# Side-chain replacements in a nanobody against a Leptospira DUF6968 protein

A helical histidine, touched by two phenylalanines of the starting nanobody, marked the site on the target, a DUF6968 domain-containing protein from Leptospira. Every structure and outcome here was predicted by computation, and none was measured.

Target sequence: MKQQYKLGTVIAERELSLKVGRKKQTVLIRIGKPKISNDPKMDWYCPFQISKIGLDTIKAAHGIDSIQALLLAMKMIEAILVHFQKSNPGKLTWLNQEYLGFPLPETLETNLRKERVWRKTFKKKSVSAKRTDKK

Starting nanobody: QVQLQESGGGLVQAGGSLRLSCAASGSISDNYLLGWYRQAPGKEREFVAAILLNDITFYADSVKGRFTISRDNAKNTVYLQMNSLKPEDTAVYYCAVINLLLNDEAYWGQGTQVTVSS

Predicted complex (target, then binder):
Amino acid sequence: MKQQYKLGTVIAERELSLKVGRKKQTVLIRIGKPKISNDPKMDWYCPFQISKIGLDTIKAAHGIDSIQALLLAMKMIEAILVHFQKSNPGKLTWLNQEYLGFPLPETLETNLRKERVWRKTFKKKSVSAKRTDKK
Amino acid sequence: QVQLQESGGGLVQAGGSLRLSCAASGSISDNYLLGWYRQAPGKEREFVAAILLNDITFYADSVKGRFTISRDNAKNTVYLQMNSLKPEDTAVYYCAVINLLLNDEAYWGQGTQVTVSS
């Protein structure tokens, strides 16, 4: 049985364009105000909804406070949209761009590439970097 | 800390099926993105499938319609059902989990070989 979340007060929205054949549809992303759960654990949750791409039910991210719950909701939205774009290249855009303007995380594939780059960059920069307090 | 163990790989003829399993030894929350990657000899590791919130699934174009990812929370296990296998599916398959809060914290299994003969 799936969790039932209510969107509640919408605090943020974004419209994306989805090309379906020769037609365009609006994909509406809505984020609701984070709330304390009534669960004994008292976690915060941030509800969100993405229309039209088979995910019309309201989902929620859970975090230790309202900021973390909101951050996770946006990262989940990004993960969903980027994976959709990989299967539907050129079809989902914001302001005629495939850049959708949500914060990380990216896919597992993207995180693997970031880990390799981070390791090389961190190793080189940590050897040559000086403390900034001297300047 | 999550430890991952893949199983279910092997040799199969083209057109055949395999089911991969990935058992986790630690607790996996709903905030984790769970996935399968593969690496063929001489190629980069590539994305195969992922699942989020138990019911949001993603697939690479090359496997869409043939592979199905699923999760069994009671067994703390992620599955990859692979149908209509092709020789180009030959690879080492890796299970991975990623904590969405920390972009560079991915836990990887050791991999399981899948070989598809023509």
């Amino acid at each position: 049985m799936k969790q039932q979340y209510k969107l509640g007060t919408v605090i943020a929205e974004r419209e994306l364009s989805l090309k379906v054949g020769r037609k365009k549809q609006t994909v509406l992303i809505r984020i609701g105000k984070p709330k304390i759960s009534n669960d004994p654990k008292m976690d915060w949750y941030c509800p969100f909804q993405i229309s039209k791409i088979g995910l019309d039910t309201i989902k929620a991210a859970h975090g230790i406070d309202s900021i973390q719950a909101l951050l996770l909701a946006m990262k989940m939205i990004e993960a969903i949209l980027v994976h959709f774009q990989k299967s539907n290249p050129g079809k989902l855009t914001w302001l005629n761009q495939e850049y959708l303007g949500f914060p990380l995380p990216e896919t597992l594939e993207t995180n693997l590439r970031k880990e390799r780059v981070w390791r090389k960059t961190f190793k080189k920069k940590s050897v040559s970097a000086k403390r900034t307090d001297k300047k | 800390q999550v430890q991952l163990q893949e199983s279910g790989g092997g040799l199969v003829q083209a057109g055949g099926s395999l089911r991969l399993s990935c058992a986790a030894s630690g607790s996996i929350s709903d905030n984790y993105l769970l996935g399968w990657y593969r690496q063929a000899p001489g190629k980069e590791r590539e994305f195969v499938a992922a699942i989020l919130l138990n019911d949001i699934t993603f697939y690479a174009d090359s496997v869409k319609g043939r592979f199905t990812i699923s999760r069994d929370n009671a067994k703390n296990t992620v599955y990859l059902q692979m149908n209509s296998l092709k020789p180009e599916d030959t690879a080492v398959y890796y299970c991975a989990v990623i904590n969405l809060l920390l972009n560079d914290e991915a836990y990887w299994g050791q991999g399981t070989q899948v070989t598809v003969s023509s």

Numbering is sequential along each chain, without an antibody scheme, and residues belong to the nanobody unless assigned to the target. The histidine, target H83, met framework F47 and CDR2 F58. CDR2 also covered target M76 and I80 and formed a salt bridge to target K59, while CDR3 reached target Q68, L72, K75 and P105. Each mutant was made from the best design so far, called the baseline, and compared with it.

1. N31→D/A50→G/Y59→W/L100→Y ranked far lower than the starting design. In CDR1, N31 had rested on target L72, while L100 in CDR3 lay against target M76 and P105. A50 had grazed target H83, and the Y59 backbone had hydrogen-bonded to target S87. Added charge or bulk may have suited the nonpolar contacts poorly, but the mutant had no reliable pose to inspect.

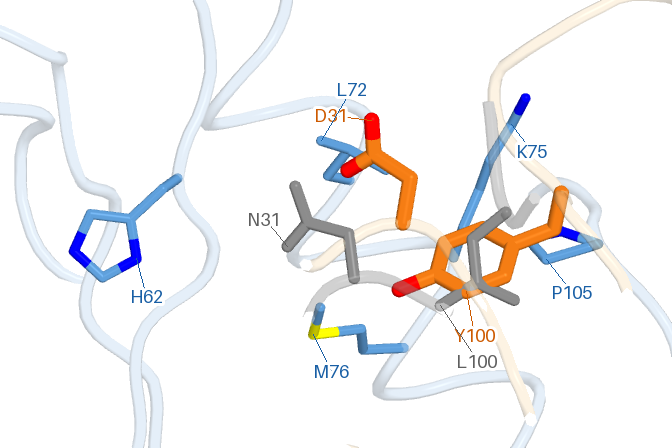
L100→Y and N31→D are overlaid on the earlier pose near target L72, M76 and P105, with old side chains gray, new ones orange and target residues blue. These views use one predicted model apiece and draw its polar contacts as dashes; the text goes by what most predictions agree on, which may be fewer bonds.

2. The calculation strongly disfavored N31→P/L101→N. Both original residues had touched target L72, and L101 in CDR3 also reached target Q68. Proline restricts the backbone and asparagine offers less nonpolar surface than leucine, but the uncertain complex could not show whether either effect mattered.

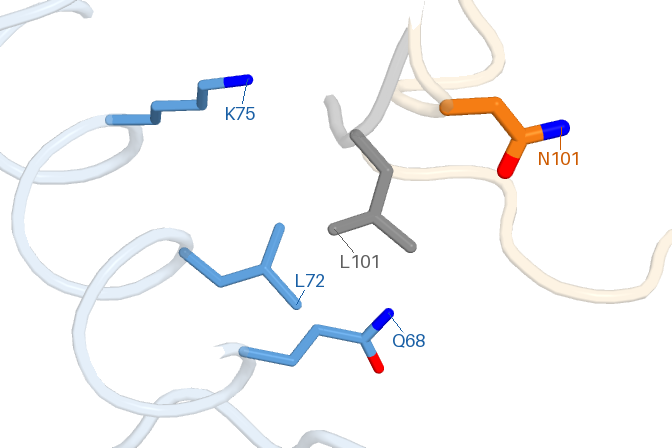
L101→N is laid onto the earlier pose beside target Q68, L72 and K75.

3. N31→L/L53→F/N54→E/I98→E ranked about level with the baseline and was not kept. The pose shifted: residue 31 left target L72, and residue 53 in CDR2 exchanged target K59 for I80 while retaining M76. The glutamates made little contact. New interactions, including a hydrogen bond from Y37 to target K86, may have offset the losses.

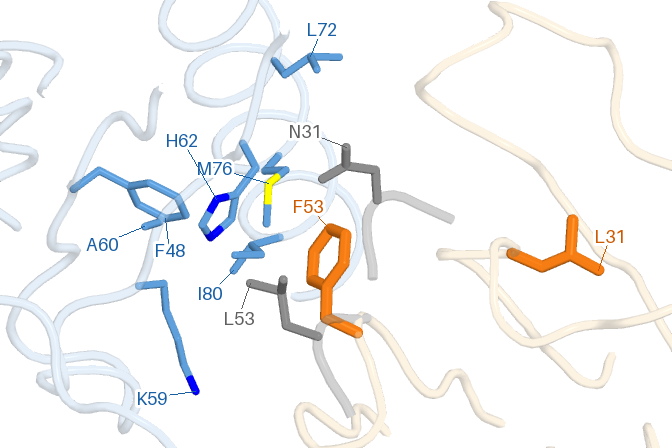
L53→F and N31→L are shown with target K59, L72, M76 and I80.

4. N99→D left the ranking essentially unchanged, and the baseline stood. Neither side chain at this CDR3 position touched the target consistently, which may explain why the charge was tolerated. Contacts from L53 to target K59 and from L100 to target M76 disappeared without evident cost.

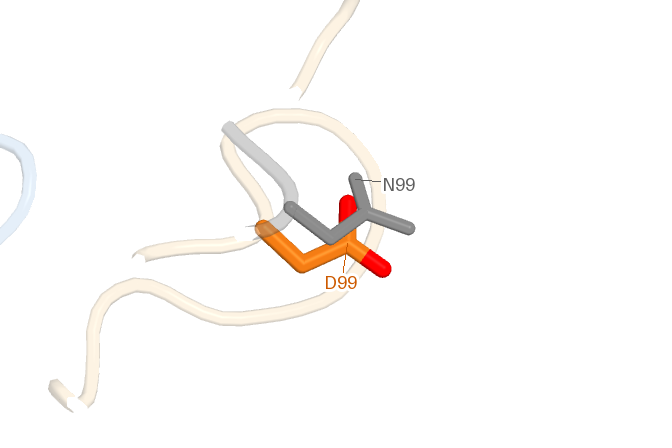
N99→D is shown with no target residue near enough to draw.

5. L53→F alone was less likely to bind, by the model. Leucine had fitted against target K59 and M76, whereas the mutant could not be placed reliably. The rigid ring may have needed the accompanying replacements or shifted pose of mutant 3 to be accommodated.

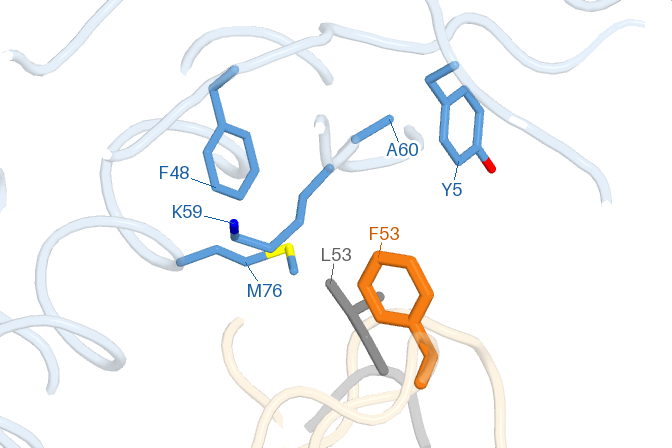
L53→F appears among target F48, K59 and M76.

6. D55→Q/F58→N/A96→V/I98→A fell far below the baseline. In CDR2, it removed both the charge that paired D55 with target K59 and the ring that lay against target I80 and H83. A96 and I98 had made no lasting contacts, so the CDR2 replacements were the likelier causes, although no dependable complex emerged.

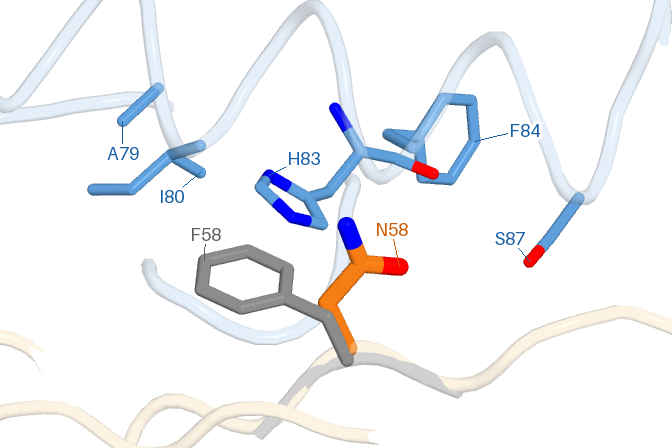
F58→N is superimposed on the earlier pose near target I80, H83 and F84.

7. D55→W/N103→K was strongly disfavored by the calculation. Tryptophan could not preserve the salt bridge to target K59, and lysine put a long, charged chain where N103 in CDR3 had met target P105. Either could have contributed to the loss of a clear pose.

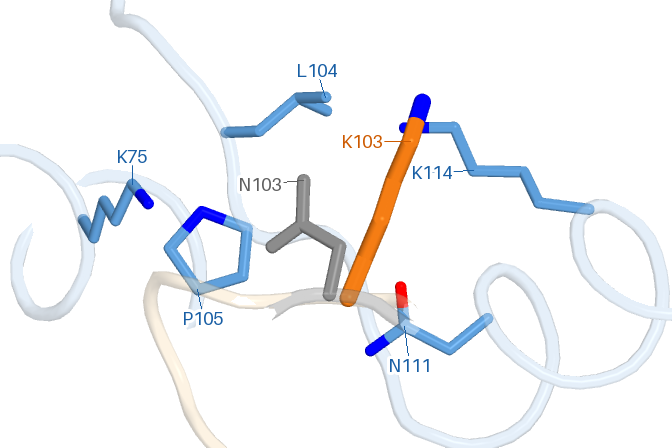
N103→K is overlaid on the earlier pose near target K75, P105 and K114.

8. L33→M/L52→W/N103→S/D104→Y ranked lower. L52 in CDR2 had sat against target M76 and I80, where tryptophan may have been too large. N103 had touched target P105, L33 had only brushed target H83, and D104 had lacked a stable partner. With the mutant's placement uncertain, the cause remained open.

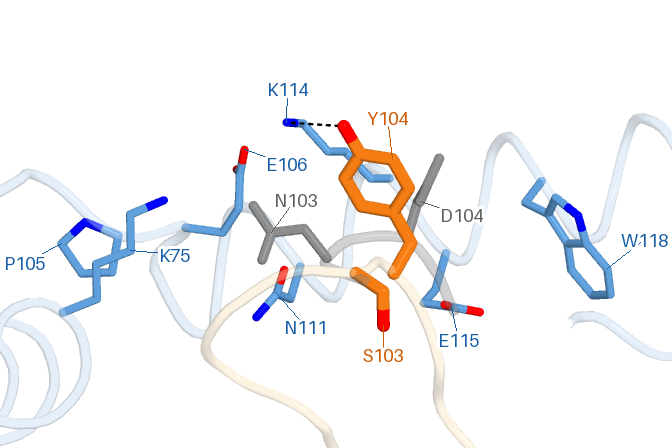
D104→Y and N103→S appear with target K75, P105 and E106.

9. By the model, F58→V was much less likely to bind. The phenylalanine had spanned target I80 and H83, and without it no convincing pose was found. Valine is also hydrophobic, so this position appeared to need the reach or flat face of the ring.

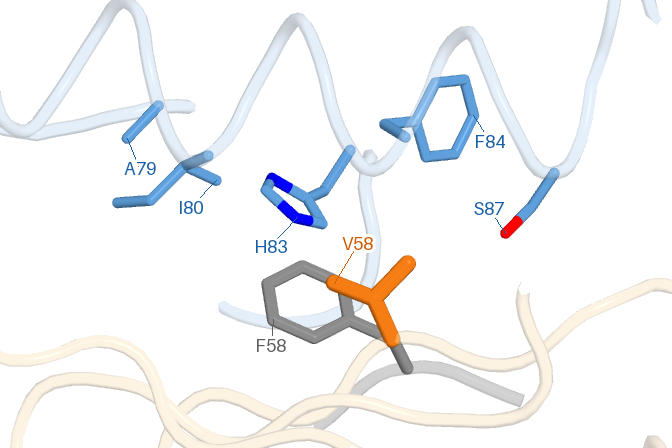
F58→V is shown beside target I80, H83 and F84.

10. L33→V/D55→G ranked far lower. Valine shortened a CDR1 side chain at the edge of target H83, while glycine removed the partner of target K59 and may have loosened CDR2. The model settled on no complex, and the two effects could not be separated.

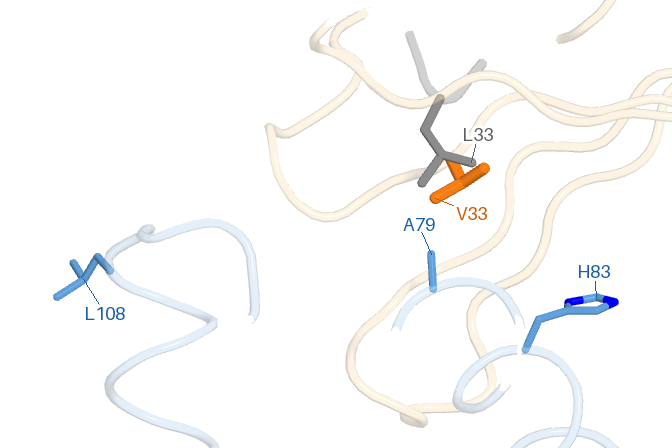
L33→V is shown near target A79, H83 and L108.

11. The calculation heavily disfavored G35→K/L100→W. L100 had contacted target M76 and P105, with a backbone hydrogen bond to target K75. Tryptophan might have crowded that patch, while lysine at 35, where glycine had no regular target contact, might have disturbed the nanobody's own packing. The mutant's pose was unresolved.

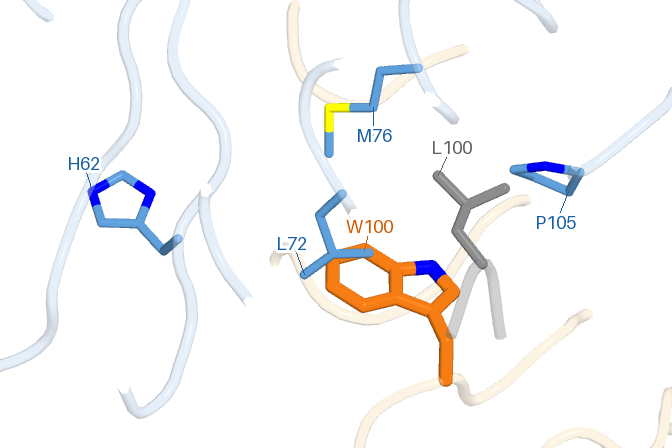
L100→W is laid onto the earlier pose among target L72, M76 and P105.

12. Y32→F/L52→I/L101→N/L102→P ranked higher and became the baseline. I52 kept target I80 and exchanged M76 for H83, while F32 in CDR1 lightly touched target M76. N101 made only glancing contacts, but P102 met target Q68, perhaps supplying compensation absent from mutant 2. F58 extended to target F84 and S87, although L100 lost its backbone hydrogen bond. Better packing along the helix may have helped, but no single replacement could be credited.

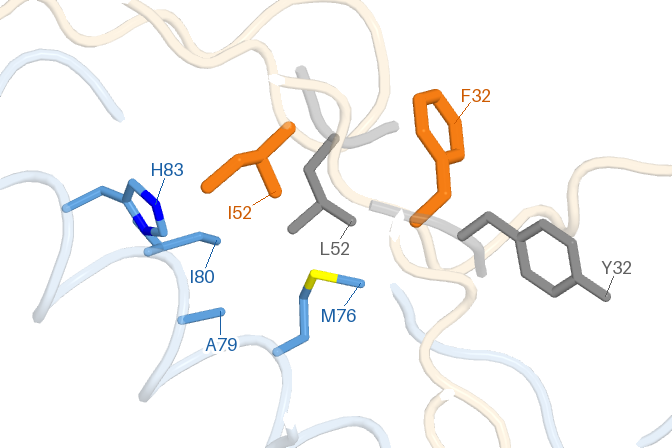
L52→I and Y32→F appear with target M76, A79, I80 and H83.

13. I98→P was disfavored relative to the new baseline, in which this CDR3 isoleucine lay against target T107 and L108. The mutant gave no trustworthy pose. Proline may have reduced that packing or distorted the base of the loop; glutamate had been tolerated in mutant 3, before I98 had such contacts.

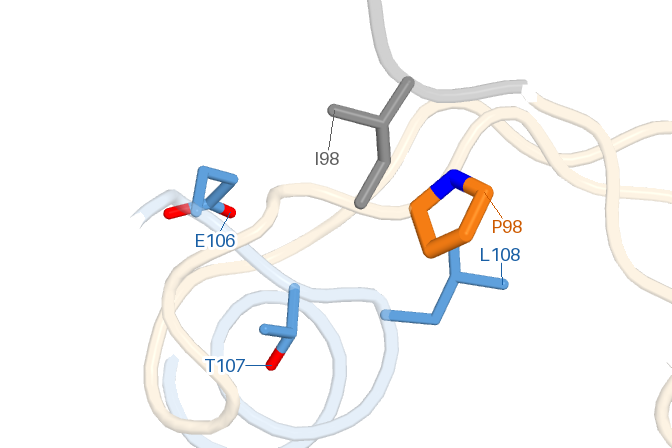
I98→P is overlaid on the earlier pose beside target E106, T107 and L108.

14. L33→F/F58→I/A96→V/D104→T was far less likely to bind, by the model. All four positions now contacted the target: L33 and F58 at H83, A96 at L108, and D104 through a salt bridge to K75. Losing the F58 ring echoed mutant 9, though the lost charge or added bulk could also explain the poorly defined complex.

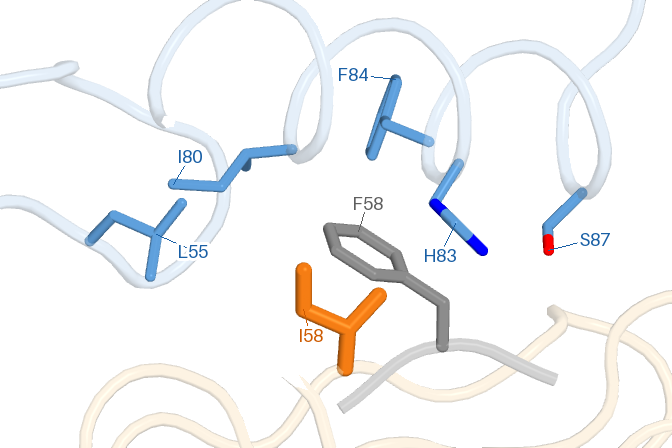
F58→I is shown with target I80, H83, F84 and S87.

15. D55→W on its own ranked far lower. Aspartate had still paired with target K59, and the mutant lacked a credible pose. Together with the glutamine and glycine mutants, this suggested that the charge mattered, although tryptophan's bulk may have added to the penalty.

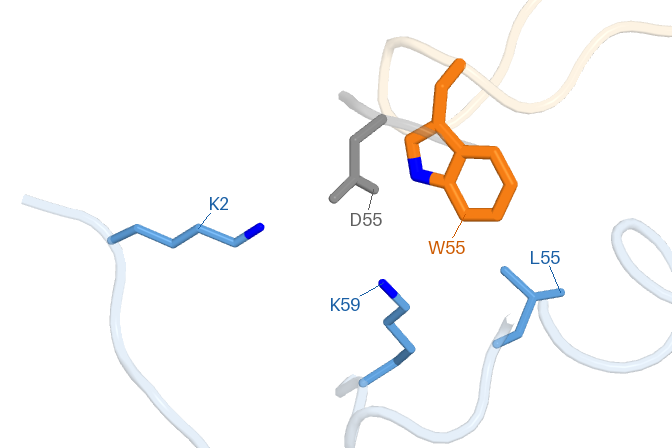
D55→W appears near target K2, L55 and K59.

16. N31→P/A106→G was strongly favored by the calculation and was carried forward. Both positions lost contacts: residue 31 left target A61 and H62, and residue 106 in CDR3 left target N111 to graze T107. The pose shifted, however, so that F32 settled onto target M76 and A79 and framework Y37 hydrogen-bonded to target H83. The benefit therefore seemed indirect. P31 and N101, disfavored together in mutant 2, now coexisted, suggesting that their effect depended on the surrounding sequence.

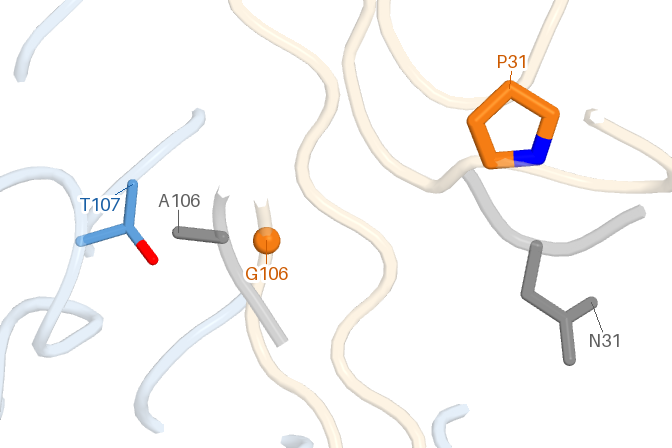
N31→P and A106→G are shown with target T107, the old binder laid onto the new pose.

17. With P102→R, the nanobody was more likely to bind, by the model, and the replacement was kept. Proline had touched target I64 and Q68. Arginine retained the I64 contact and added a salt bridge to target D43, while its backbone hydrogen-bonded to target H62 and Q68. Its long chain and charged tip plausibly suited a nonpolar residue lying beside an acidic one.

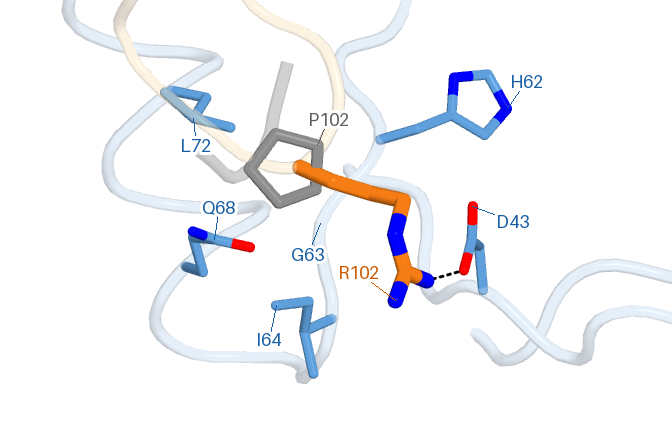
P102→R is shown among target D43, H62, I64 and Q68.

18. L53→Y/Y59→F/I98→V/L100→Q ranked far below the baseline. Glutamine put a polar amide where L100 had nestled among target L72, K75, M76 and P105. Valine shortened the side chain facing target T107 and L108, and tyrosine added bulk beside target K59. Y59 had bonded through its backbone, making it a less obvious cause, but no firm pose was available to check.

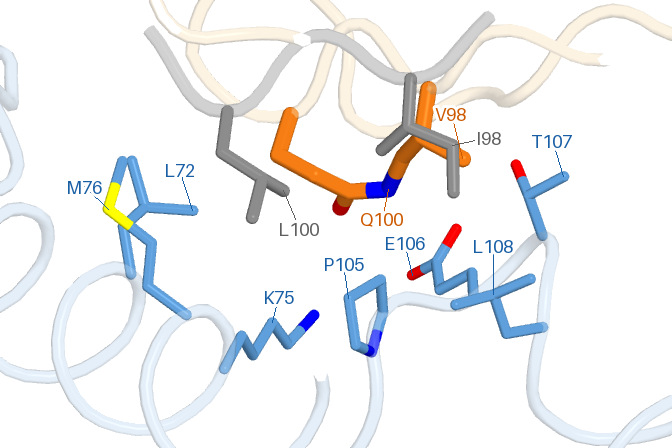
L100→Q and I98→V are overlaid on the earlier pose near target L72, M76, P105 and L108.

Mutant 17 was the best design overall and ranked far above the start, with a confidently predicted interface. It carried N31→P/Y32→F/L52→I/L101→N/L102→R/A106→G.

Final nanobody: QVQLQESGGGLVQAGGSLRLSCAASGSISDPFLLGWYRQAPGKEREFVAAIILNDITFYADSVKGRFTISRDNAKNTVYLQMNSLKPEDTAVYYCAVINLNRNDEGYWGQGTQVTVSS

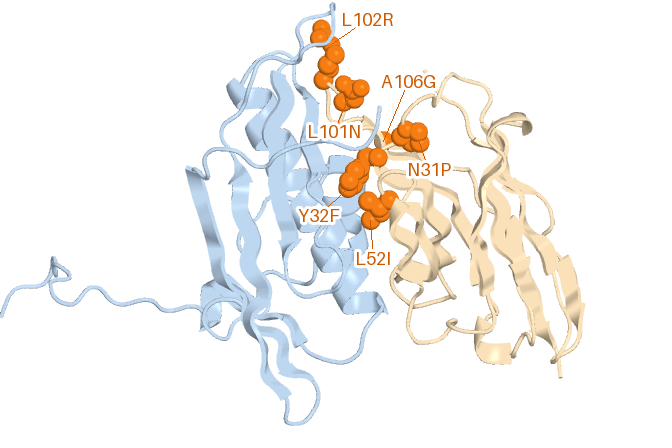
The final complex shows the target in pale blue and the nanobody in pale orange, with side chains that differ from the start as orange spheres.

The predictions favored nonpolar cover for the target helix bearing M76, A79, I80 and H83. An aromatic ring at 58 had the clearest support, and it was accompanied by F32, F47, an aliphatic I52 and a hydrogen bond from Y37. In CDR3, the favored designs kept medium-sized aliphatic residues, with I98 against target T107 and L108, and L100 between target M76 and P105.

Around this patch, the calculation favored complementary charges. Arginine at 102, facing target D43, was the only gain traced to a single replacement, and D104 paired with target K75. Aspartate at 55 was also worth retaining, although its salt bridge to target K59 was not among the final contacts.

The replacements to avoid, by the model, were smaller side chains at 58, tryptophan at 55, proline at 98 and an unaccompanied phenylalanine at 53. Tryptophan at 52 and aromatic or polar residues at 100 were also suspect, though they were tested only alongside other replacements.